Student: The target is acylphosphatase from Halanaerobium: MTVKKVQKQIFISGRVQGVGFRAFCQKQASALKIKGWVKNLKDSRVEAVIEGKETNIRQMIKKLKKGPSFARVDNLKIIDRDLTGFNNFEIKY

The starting minibinder is: DEEEEREGAEEMAEILEGMGDPLARYVARILRRVRRRGAVREFLRIYDRNDTPETAREALRLGRRILRQ

Tutor: All structures and binding effects here are computed; none come from measurements.

Student: Assume the first round introduces G18S, G20D and Y26F into the binder, where none of the old residues steadily touches the target. Is binding predicted to drop?

Tutor: No, it's predicted to rise, and this becomes the reference. Binder S18 grazes target K27, while D20 and F26 make no steady contact. That hardly explains the gain, and no single replacement can take credit.

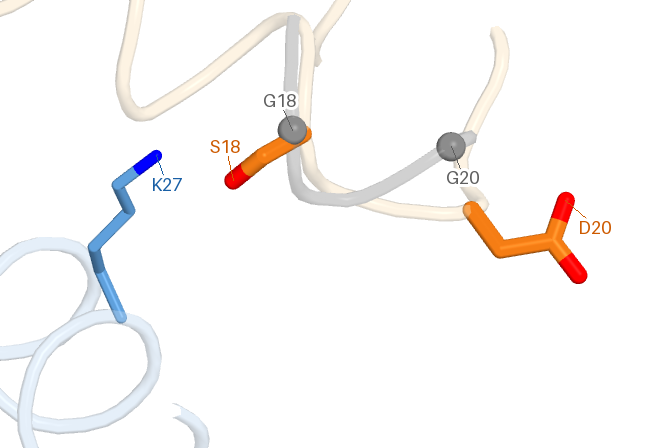
G18S and G20D near target K27, with old side chains gray, new ones orange and target residues blue. Each close-up shows one of several predicted models, with close polar atoms joined by dashes; only those that persist from model to model count as bonds in the text.

Student: Binder L44 rests on target F70, and D51 brushes target R22 and Y93. Binder D48 hydrogen-bonds to the target's G18, V19 and G20 backbone and forms a salt bridge with R22. Would ordering L44T, D48L and D51I give me a better binder?

Tutor: No, a far worse one is predicted, with no reliable pose. Leucine cannot accept those hydrogen bonds or pair with arginine, which may be the main cost.

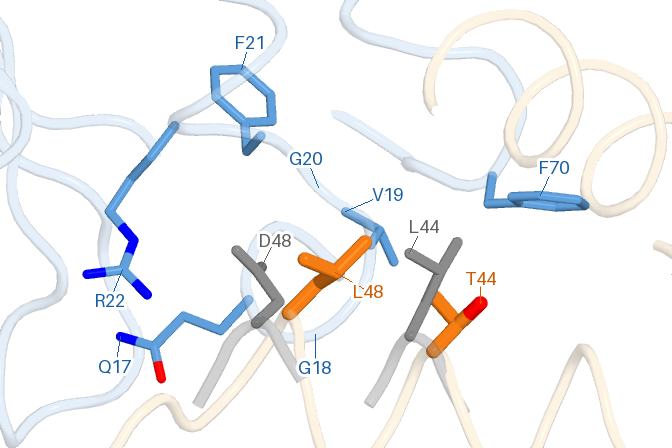
D48L and L44T, laid onto the reference pose, by target residues 17–22 and F70.

Student: Binder E5 and R41 lie against target F70, and D48 holds the G18–G20 loop. Does the binder bind better with E5Y, R41K and D48M?

Tutor: No, far worse in the prediction, and its placement is uncertain. Methionine, like leucine, lacks the carboxylate that seems to suit the loop's backbone NH groups.

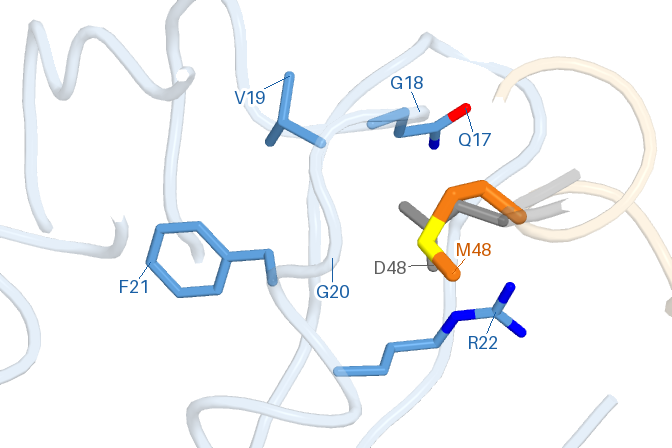
D48M beside target residues 17–22.

Student: Is the interaction likely to be reinforced by E5K, R41N and R49G? Binder E5 and R41 contact target F70, and R49 just reaches target R22.

Tutor: No, likely undermined. K5 and N41 only skim F70, and G49 lightly touches target G18, R22 and N40, though binder M19 gains contact with target A23. Thinner cover on F70 may matter, as may glycine's tendency to loosen helices.

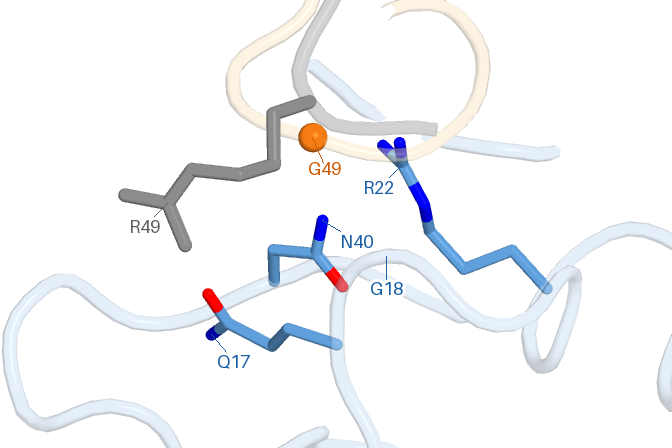
R49G with target Q17, G18, R22 and N40.

Student: Binder M12 sits against target G20 and P68, and D51 is at the edge of target R22 and Y93. Are M12I and D51N expected to increase affinity?

Tutor: No; a decrease is expected. I12 keeps P68 but loses G20, even as N51 settles against Y93 and binder E11 against P68. Branched isoleucine may lack methionine's reach, and asparagine gives up a charge near R22.

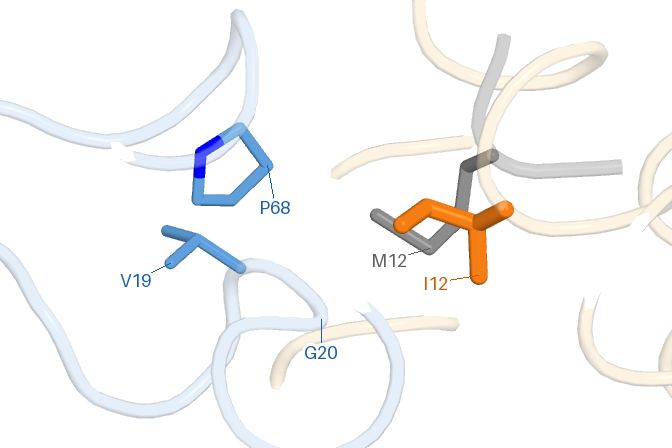
M12I with target V19, G20 and P68.

Student: Assume D48A and D51G replace the binder aspartate gripping the target loop and the one grazing target Y93. Is binding predicted to drop?

Tutor: Yes, sharply, and no convincing pose emerges. Both negative charges near target R22 are gone, and alanine's side chain cannot hydrogen-bond, so the binder probably loses its anchor.

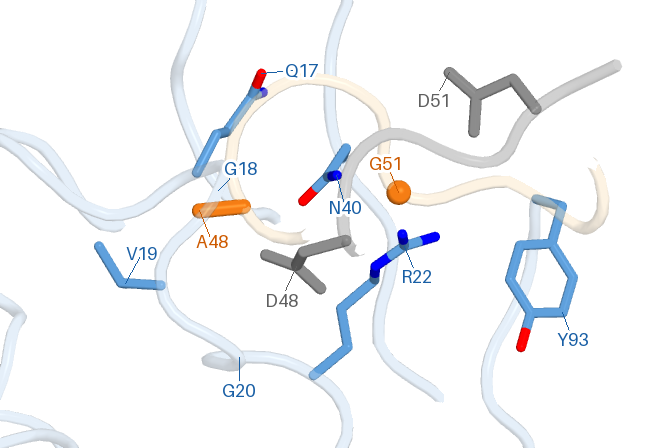
D48A and D51G, overlaid on the reference pose, with target residues 17–20, R22, N40 and Y93.

Student: Binder E5 and R41 flank target F70, while R45 makes a backbone-to-backbone hydrogen bond with target G18. Would ordering E5F, R41Y and R45M give me a better binder?

Tutor: No, an equivalent one is predicted, so the reference stays. F5 and Y41 both lie on F70, M45 rests against G18, and binder L44 picks up target V19. The aromatic rings seem merely to replace packing that the long charged side chains already supply.

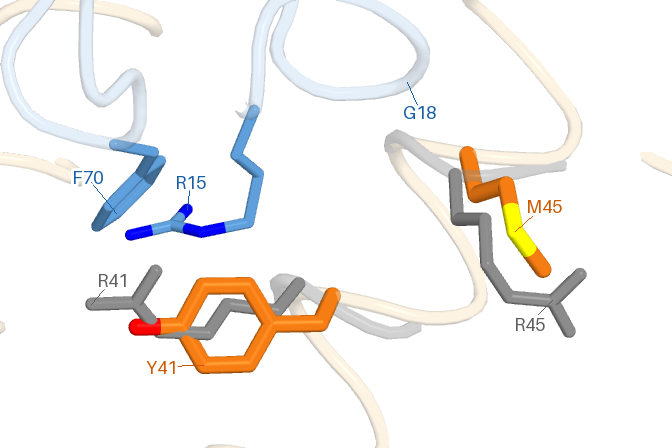
R41Y and R45M with target R15, G18 and F70.

Student: Binder I15 nestles among target A23, F24 and K27, R41 meets F70, and D48 binds the loop. Does the binder bind better with I15S, R41Y and D48T?

Tutor: No, it's modelled as far worse, without a trustworthy pose. Y41 is tolerated in the previous round, so suspicion falls on serine abandoning a hydrophobic patch and threonine lacking aspartate's charge.

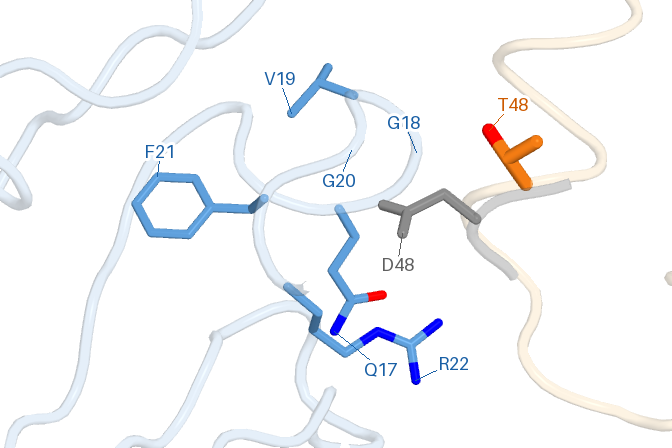
D48T, superimposed on the reference pose, beside target residues 17–22.

Student: Is the interaction likely to be reinforced by L44A and R45W? Binder L44 leans on target F70, and R45 bonds to the backbone of target G18.

Tutor: No, likely badly undermined, with no dependable binding position. Alanine may leave a gap beside F70, and tryptophan may crowd the loop.

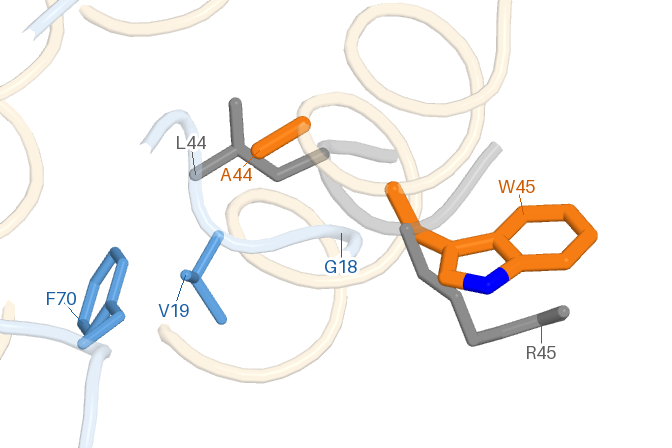
L44A and R45W with target G18, V19 and F70.

Student: Binder E14 and S18 both brush target K27, and R45 has its backbone bond to target G18. Are E14D, S18Q and R45P expected to increase affinity?

Tutor: No; a decrease is expected. D14 and Q18 lose K27, P45 only grazes G18, and binder L44 trades target F70 for V19. Proline may distort the binder's third helix, which carries D48.

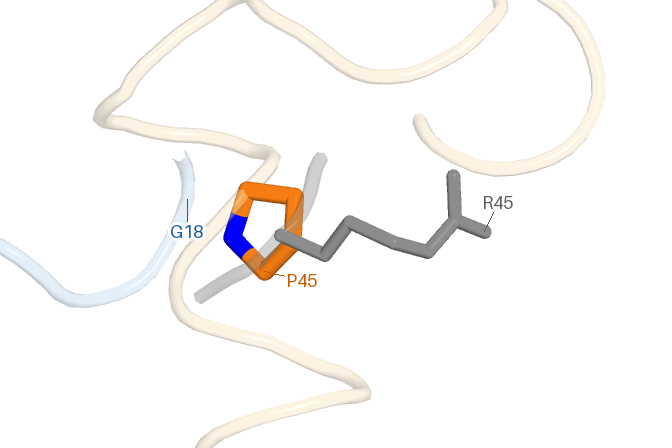
R45P beside target G18.

Student: Assume G8E and R41E are introduced. Binder G8 just touches target S69 and F70, and R41 lies along F70. Is binding predicted to drop?

Tutor: Yes, steeply, leaving the pose unresolved. Position 8 may have little room for a side chain, and the charge reversal at 41 could add to the cost.

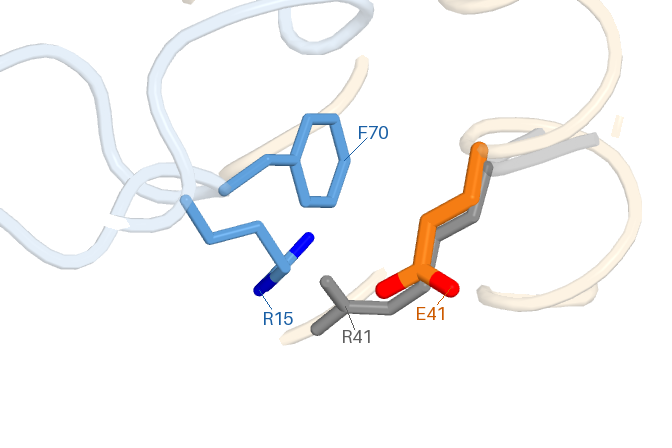
R41E with target R15 and F70.

Student: Would ordering R41F and R49K give me a better binder? Binder R41 covers target F70, and R49 has slight contact with target R22.

Tutor: No, a worse one is predicted. F41 keeps F70, but binder E5 loses it, and K49 only skims target Q17, G18, R22 and N40. The new ring may disturb the packing around F70, while lysine retains a positive charge near R22.

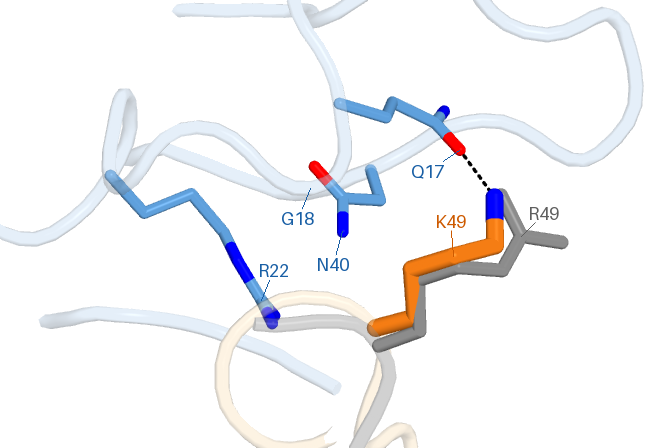
R49K with target Q17, G18, R22 and N40.

Student: Binder M12 spans target G20 and P68, and R45 meets the backbone of target G18. Does the binder bind better with M12R and R45F?

Tutor: No, far worse by prediction, with no credible pose. Arginine may force a charge into a snug, nonpolar spot, and phenylalanine, like tryptophan, may be too bulky at 45.

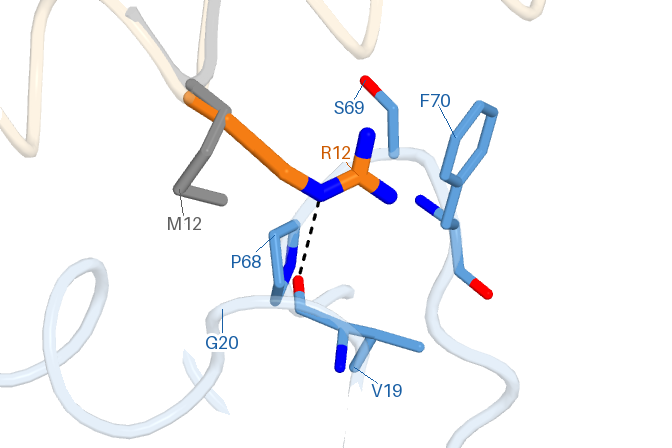
M12R with target V19, G20, P68, S69 and F70.

Student: Is the interaction likely to be reinforced by R49L and T52D? Binder R49 grazes target R22, and T52 has no steady contact.

Tutor: Yes, likely greatly reinforced, and this becomes the reference. L49 packs against target Q17 and G18, while D52 makes no steady contact. Binder S18, M19 and R45 now rest on target K27, A23 and G18, respectively. Leucine plausibly adds packing that glycine and lysine do not, and both replacements make the binder less positive, which may suit R22. Their contributions can't be separated.

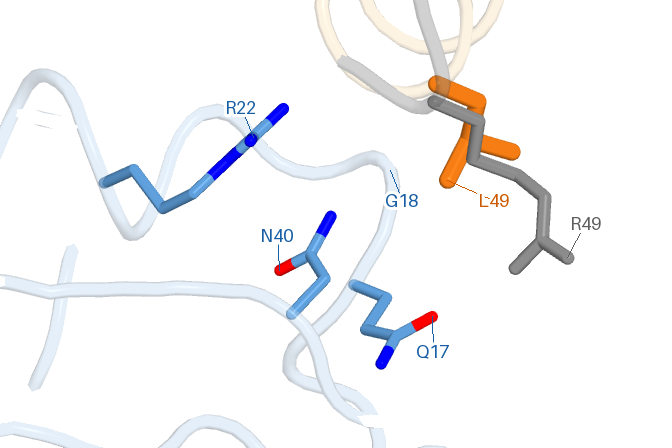
R49L with target Q17, G18, R22 and N40.

Student: Binder E5 lies on target F70, A9 barely reaches it, and E11 hydrogen-bonds to target S69, including its backbone. Are E5Y, A9W and E11T expected to increase affinity?

Tutor: No; a large decrease is expected, and the pose becomes unreliable. An aromatic at 5 is tolerated in an earlier round, so tryptophan's bulk or threonine falling short of S69 seems the likelier cause.

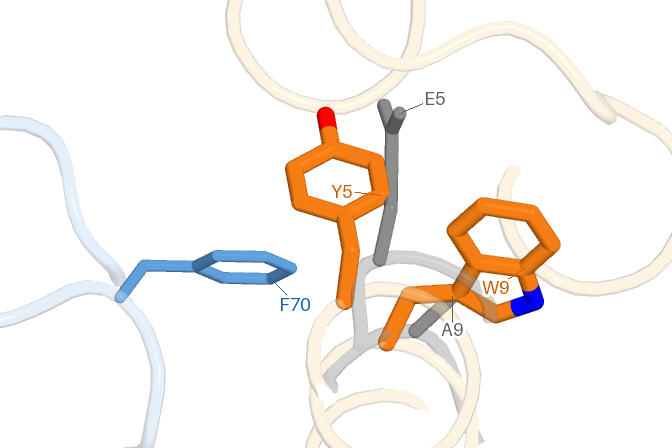
E5Y and A9W beside target F70.

Student: Assume R37P and A39S are introduced at the start of the binder's third helix, where neither old residue steadily contacts the target. Is binding predicted to drop?

Tutor: Yes, it's predicted to drop. Neither new residue engages the target, yet binder M19 loses target A23. Any effect is presumably indirect, through the binder's shape.

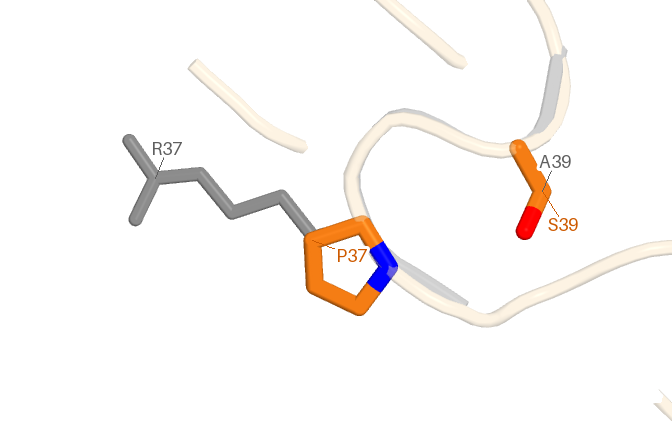
R37P and A39S, with no target residue close enough to draw.

Student: Would ordering R37P with D51S give me a better binder? Binder R37 makes no steady contact, but in this reference D51 forms a salt bridge with target R22 and rests on Y93.

Tutor: No, a worse one is predicted. Neither P37 nor S51 holds the target, and M19 again loses A23, hinting that the shared proline shifts the binder. Losing the salt bridge probably hurts too.

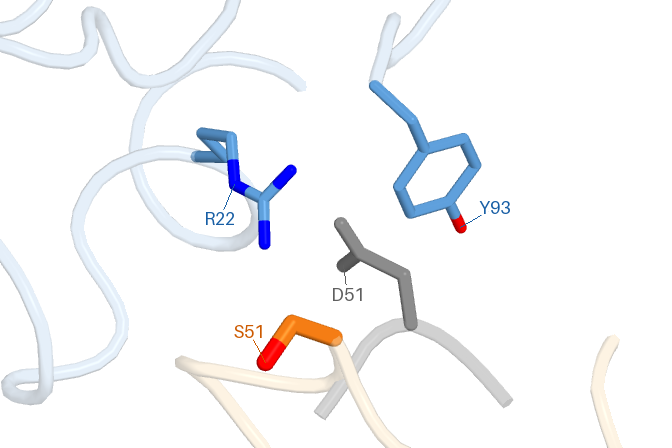
D51S with target R22 and Y93.

Student: Binder V40 sits on target F70, and T55 has no steady contact. Does the binder bind better with V40A and T55S?

Tutor: No, about the same in the prediction, so the reference stands. A40 only brushes F70, S55 stays clear, and binder L44 gains target G20. Neighboring residues may cover F70 well enough without valine.

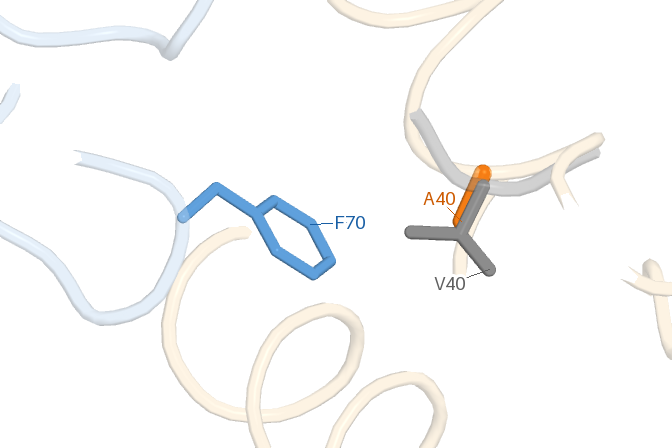
V40A beside target F70.

Student: Which design is best overall?

Tutor: The one carrying G18S, G20D, Y26F, R49L and T52D, predicted to bind far better than the start, with a confident interface: DEEEEREGAEEMAEILESMDDPLARFVARILRRVRRRGAVREFLRIYDLNDDPETAREALRLGRRILRQ

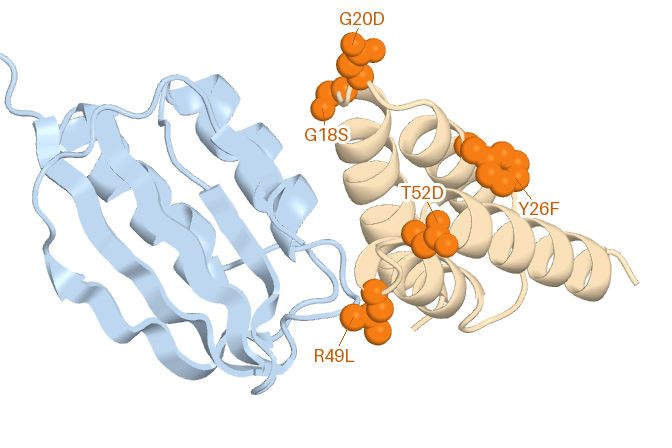
The final complex, with the target pale blue, the binder pale orange and side chains that differ from the start as orange spheres.

Student: What does this target want from a binder?

Tutor: The predictions favor an aspartate at binder position 48, facing the target's G18–G20 backbone and R22. Every variant without it loses its pose, though each carries other replacements too. They also favor a second aspartate at 51 for target R22 and Y93, and leucine at 49 against Q17 and G18, in company with D52.

Elsewhere, they favor keeping the binder's hydrophobic L44 on target V19 and F70, M12 on G20 and P68, and I15 on A23, F24 and K27, with E11 hydrogen-bonding to S69. Binder positions 5, 40 and 41 around F70 allow some variation, without a predicted gain.

The modelled results argue against large side chains at binder positions 8 and 9, aromatics at 45, proline at 37 or 45, and shrinking 15 or 44, all inferred from replacements made in combination.